# Single-residue changes in a minibinder against a KTSC domain-containing protein

Target, a KTSC domain-containing protein: MKAASIALCLSLLAVEAHAISRYTTTNMNCAAIQAAVQSEGAAILQWRSTRDPSLPLYGRYVANRRYCQMEEIAEIAYVPAADASCPVHRCARVFRNRGNR

Starting binder: SREDRIWGQLWRWQQEFYEEAPRLRGAAKRRAAIREVERTRRWLIQQGAADALEFFEEWARNLLRSLQ

Structure prediction before any mutation:
Amino acid sequence: MKAASIALCLSLLAVEAHAISRYTTTNMNCAAIQAAVQSEGAAILQWRSTRDPSLPLYGRYVANRRYCQMEEIAEIAYVPAADASCPVHRCARVFRNRGNR
Amino acid sequence: SREDRIWGQLWRWQQEFYEEAPRLRGAAKRRAAIREVERTRRWLIQQGAADALEFFEEWARNLLRSLQ
């Protein structure tokens, strides 16, 4: 007697469509960083603080305002690249002295 | 999107922590980091944010390793 059980291990392959890409910017030139953000719409950029190297840093950076929430703008920011301080954009809230109505 | 909201909150908490962390030393710095990691992990679990949680756990391991 043999039990040739073909156990279909149906692991639920939850293929998450579109996990956000992650890049360590100090290993990339600025043009490559900017191309990655532009082509993907948004990316996680990460590096280590030069002021306090015990602190790994990260943030979400975007191609344009379309990738931000309604009350936000895409403001210029800088990340360290291998070749330069690299301009990119991140979402920021807009503040007004008189308040928003 | 939900993803924009989740990463925005992570960024805000990271900025709050990084404004204070350079003023701390030794065990106090490590204790503060552990508190921030525990708060953030709990919140990510509550959000069901599996991809962000996976990234955050690796980031947290790197942080705490650096603060040994």

Every structure and outcome here is computed by a prediction model, with no laboratory measurement.

## Candidate 1: F55S

The predicted effect of F55S on binding is strongly unfavorable. In the parent sequence, meaning the best design so far, Phe55 on binder helix 3 rests against the target's strand residues Arg22, Ile44 and Tyr58. With serine, the binder cannot be placed reliably, probably because so small and polar a side chain leaves this patch uncovered. Phe55 stays.

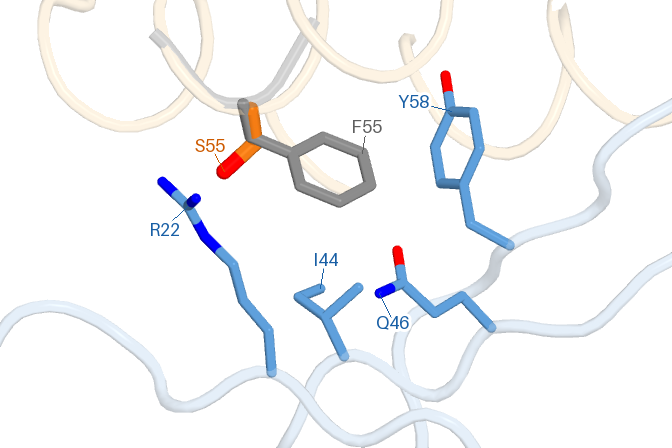
F55S laid onto the parent's pose, with the old side chain gray, the new one orange, and target Arg22, Ile44, Gln46 and Tyr58 blue. Here and below, any dashes link polar atoms that lie close in one sampled model; the text goes by what most predictions agree on, which may be fewer bonds.

## Candidate 2: D4F

Compared with the parent sequence, D4F produces roughly equivalent predicted binding. Asp4, on binder helix 1, contacts target Gln69 and forms a salt bridge with Arg60. Phenylalanine gives up the bridge but also reaches target Tyr67 and Cys68. Meanwhile, binder Glu3 pairs with Arg60, the backbone of binder Ser1 hydrogen-bonds to Gln69, and binder Trp7 loses target Ile20. Gains and losses seem to cancel, and the change is not kept.

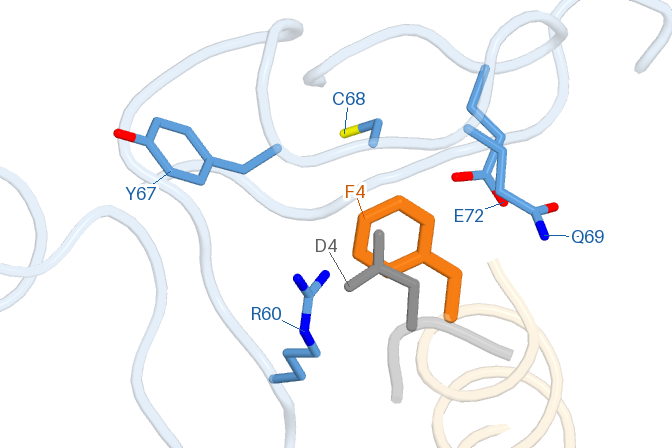
D4F beside target Arg60, Tyr67, Cys68 and Gln69.

## Candidate 3: L67R

With L67R, the binder is predicted to hold the target far less firmly. Leu67, near the end of binder helix 3, only grazes target Ser54, yet the variant has no dependable pose. So faint a contact does not explain the loss. Leucine is retained.

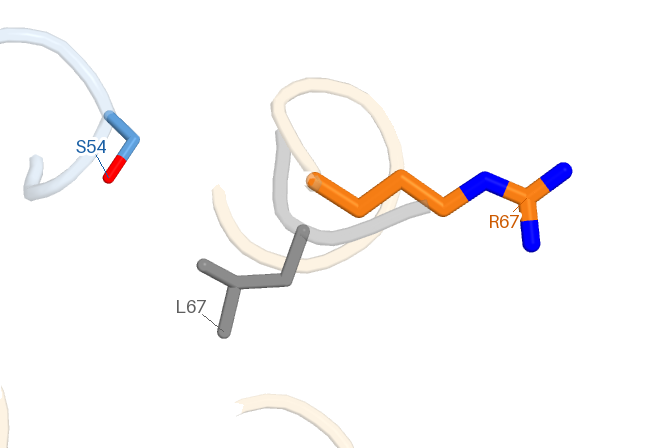
L67R near target Ser54.

## Candidate 4: N62F

N62F has an unfavorable computed effect on binding. Asn62 on binder helix 3 lies just within reach of target Arg48 and Pro56. A bulky, nonpolar ring may suit this edge poorly, although the modelled complex is too uncertain to show why. Asn62 stays.

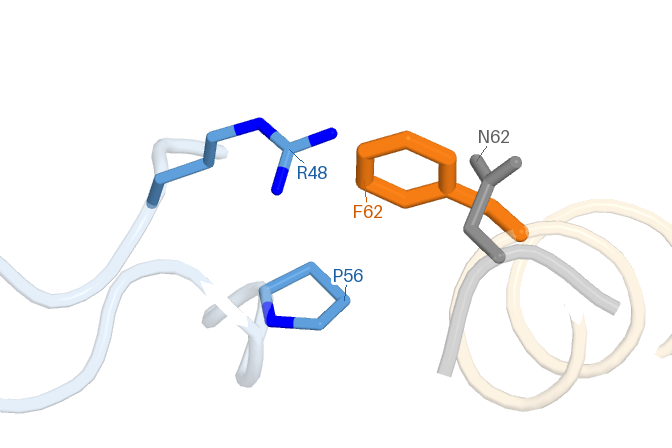
N62F beside target Arg48 and Pro56.

## Candidate 5: Y18R

Y18R produces much looser predicted binding than the parent sequence. Tyr18 on binder helix 1 lies across target Leu55, Pro56 and Leu57 and hydrogen-bonds to the Pro56 backbone. Arginine yields no trustworthy pose. It can donate hydrogen bonds, but its flexible, charged side chain probably cannot replace a ring on this nonpolar surface. Tyrosine is kept.

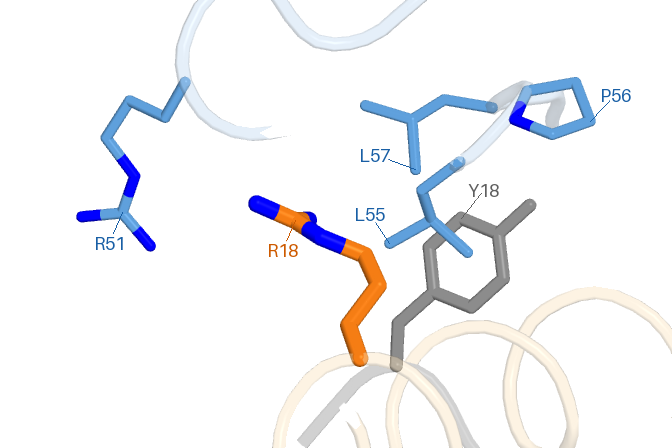
Y18R with target Arg51, Leu55, Pro56 and Leu57.

## Candidate 6: F55Y

With F55Y, the binder is expected to grip the target far more weakly. Only a hydroxyl is added to the ring that meets target Arg22, Ile44 and Tyr58, yet the binder's placement becomes uncertain. Together with F55S, this suggests a snug site that needs nonpolar bulk and cannot accommodate an extra polar group. Phe55 remains.

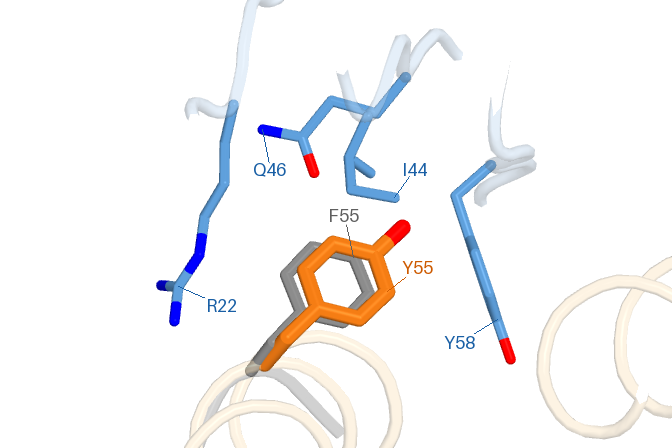
F55Y laid onto the parent's pose among target Arg22, Ile44, Gln46 and Tyr58.

## Candidate 7: L63M

The modelled effect of L63M on binding is unfavorable. Leu63 on binder helix 3 sits against target Leu55 and Pro56, whereas the methionine variant cannot be positioned with confidence. Both residues are hydrophobic, so leucine's shape or lower flexibility may be what matters. The change is dropped.

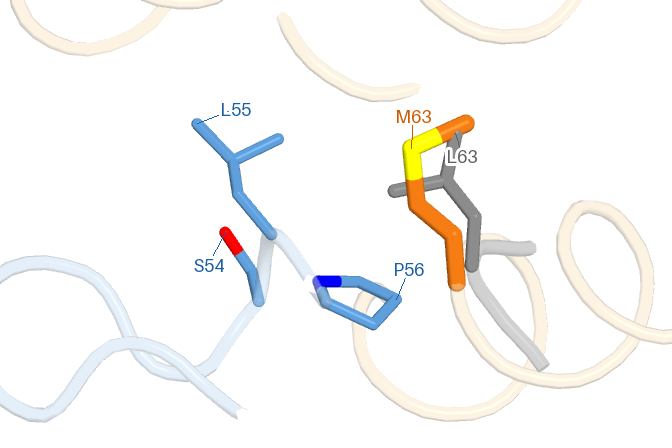
L63M beside target Ser54, Leu55 and Pro56.

## Candidate 8: D4A

Against the parent sequence, D4A produces much tighter predicted binding. Alanine gives up the aspartate's salt bridge and only brushes target Arg60, Tyr67 and Gln69, while binder Glu3 now both pairs with Arg60 and lies against it. The Glu3 bridge also forms in D4F without a net gain, so it is unlikely to be the whole explanation. A small residue at position 4 may let its neighbor settle more closely. D4A joins the parent sequence.

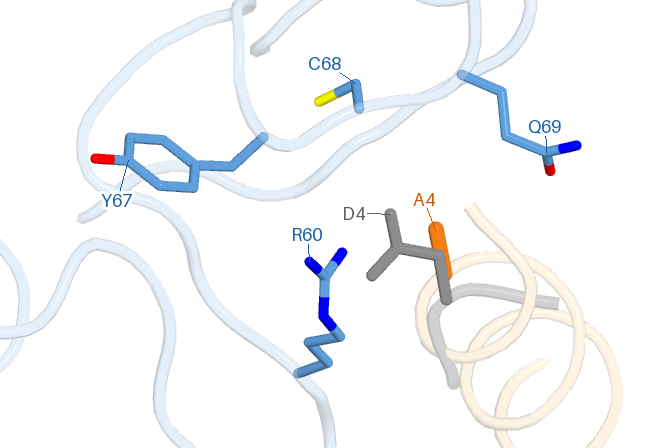
D4A with target Arg60, Tyr67, Cys68 and Gln69.

## Candidate 9: W59Y

With W59Y, the binder is predicted to hold the target more firmly. At this helix 3 position, both tryptophan and tyrosine contact target Pro56 and Tyr58 and hydrogen-bond to the Pro56 backbone. Nearby, binder Leu63 loses its contact with target Leu55. The smaller ring may fit more comfortably, but the contacts do not account for the gain. W59Y is carried forward.

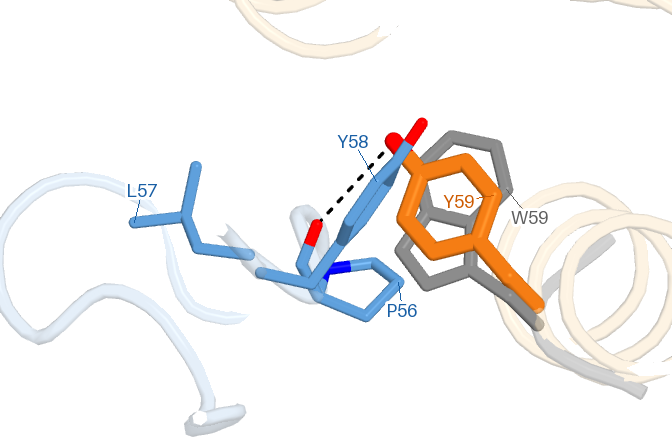
W59Y beside target Pro56, Leu57 and Tyr58.

## Candidate 10: A4T

A4T has an unfavorable predicted effect on binding. Threonine meets target Cys68 and Gln69 more fully than alanine does, but binder Glu3 no longer lies against target Arg60, although their salt bridge persists. This fits the idea that a very small residue here helps Glu3 settle. Ala4 stays.

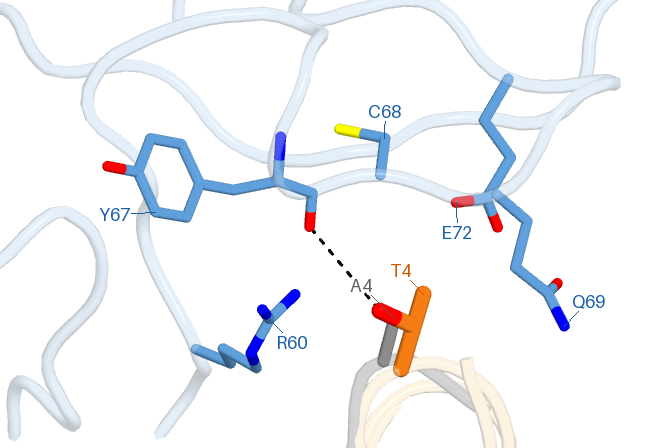
A4T among target Arg60, Tyr67, Cys68 and Gln69.

## Candidate 11: Q15E

Relative to the parent sequence, Q15E gives much looser computed binding. Neither glutamine nor glutamate at this site on binder helix 1 makes a persistent contact with the target. The change adds a negative charge, but the contacts leave the penalty unexplained. Gln15 is retained.

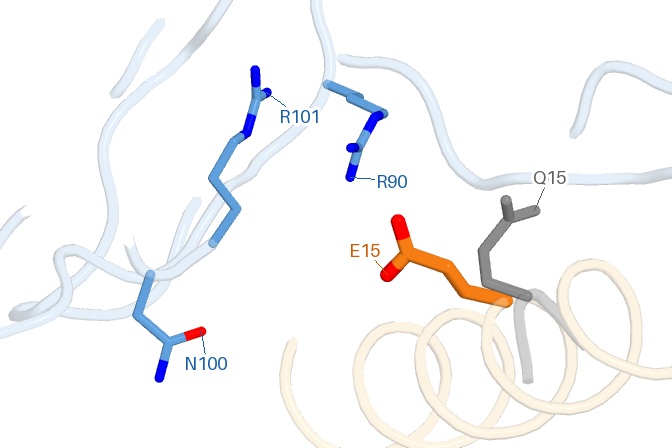
Q15E with target Arg90, Asn100 and Arg101.

## Candidate 12: L63V

With L63V, the binder's predicted hold on the target is far weaker. Valine touches target Pro56 just as leucine does, so no lost partner explains the drop. Valine is shorter, and its β-branching is less suited to a helix. Since methionine also fares poorly, the site probably depends on leucine's particular shape. Leu63 stays.

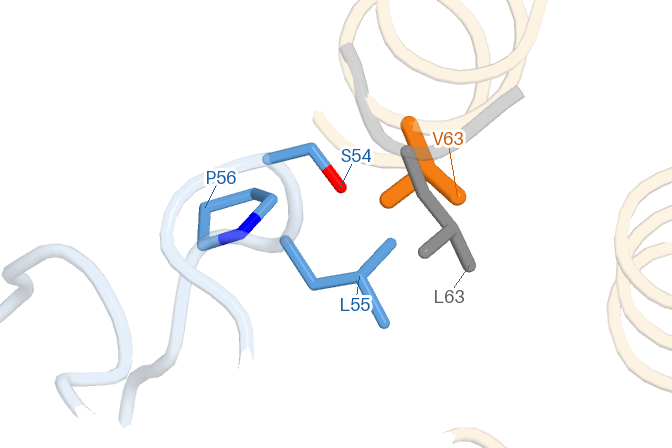
L63V near target Ser54, Leu55 and Pro56.

## Candidate 13: W11Q

The computed effect of W11Q on binding is essentially null. Trp11 on binder helix 1 covers target Tyr58, Gly59 and Arg90. Glutamine keeps only the Gly59 contact but adds a hydrogen bond to the backbone of target Arg60, which may offset the lost packing. With no clear gain, the parent sequence keeps tryptophan.

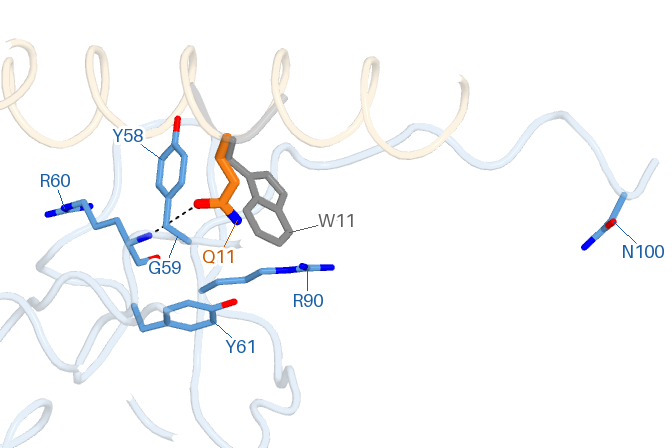
W11Q among target Tyr58, Gly59, Arg60 and Arg90.

## Candidate 14: L67H

L67H produces looser predicted binding than the parent sequence. Histidine, like leucine, only skims target Ser54, so the contacts offer no explanation. Arginine and histidine are both more polar than leucine, which hints that binder Leu67 may support the binder's own hydrophobic packing. It is left in place.

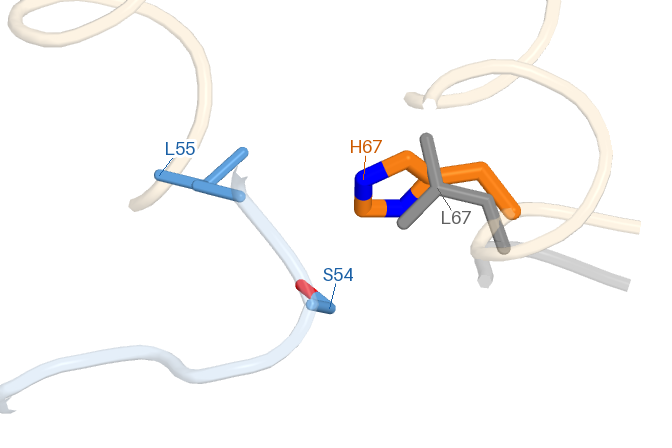
L67H beside target Ser54 and Leu55.

## Candidate 15: L10M

With L10M, the binder is expected to hold the target more firmly. Leu10 on binder helix 1 rests against target Tyr58. Methionine preserves that contact, and its backbone now forms a hydrogen bond to the same tyrosine. The unbranched side chain may allow the helix and the ring to align more favorably. L10M enters the parent sequence.

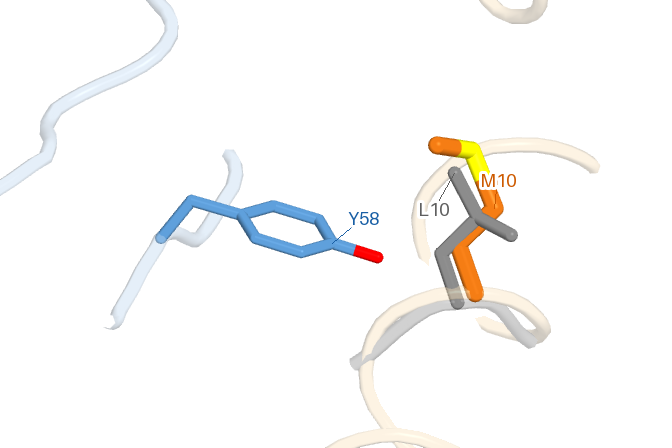
L10M beside target Tyr58.

## Candidate 16: S1N

S1N has no appreciable predicted effect on binding. Ser1, at the binder's amino terminus, makes only glancing contact with target Arg60 and Gln69. Asparagine also reaches target Tyr67 and Cys68, but just as lightly, as might be expected of a mobile chain end. Serine is kept.

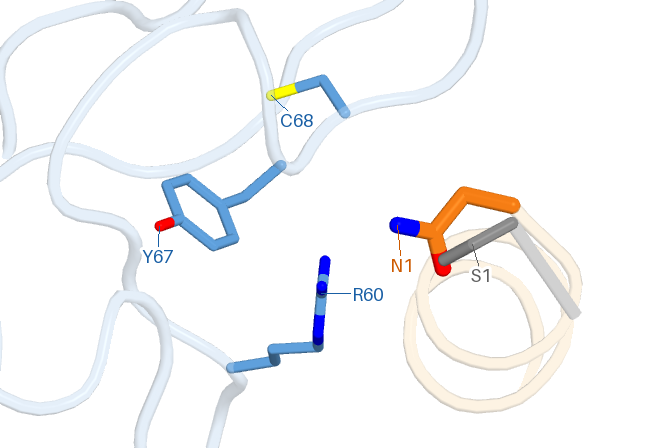
S1N near target Arg60, Tyr67 and Cys68.

## D4A/L10M/W59Y

The best design in the series is D4A/L10M/W59Y. It is predicted to bind far better than the starting binder, and its interface is modelled with confidence.

Final binder: SREARIWGQMWRWQQEFYEEAPRLRGAAKRRAAIREVERTRRWLIQQGAADALEFFEEYARNLLRSLQ

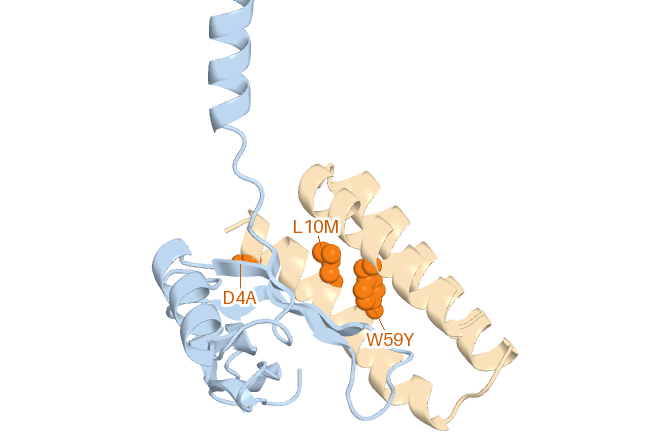
The whole final complex, with the target pale blue, the binder pale orange and the D4A/L10M/W59Y side chains as orange spheres.

## What the predictions favor against this target

The predictions favor aromatic and hydrophobic side chains around the target's stretch from Leu55 to Tyr58. Target Tyr58 is the hub, contacted in the final model by binder Trp7, Met10, Gln14, Phe55 and Tyr59. In the binder, position 55 calls for phenylalanine, and position 18 for a tyrosine that combines packing with a hydrogen bond to the target backbone. Among the residues compared, methionine is preferred at 10, tyrosine at 59 and leucine at 63, while positions 1 and 11 allow some latitude.

Polar contacts surround this core. Binder Glu3 pairs with target Arg60, apparently helped by a small alanine at position 4. Binder Lys29, Asp51 and Ser66 engage target Asp52, Arg22 and Arg48, respectively, although no candidate tests those pairings.

In the binder, the predictions disfavor residues larger than alanine at 4, glutamate at 15, arginine at 18, serine or tyrosine at 55, phenylalanine at 62, methionine or valine at 63, and arginine or histidine at 67. Neither chemical similarity nor scant contact with the target makes a change safe.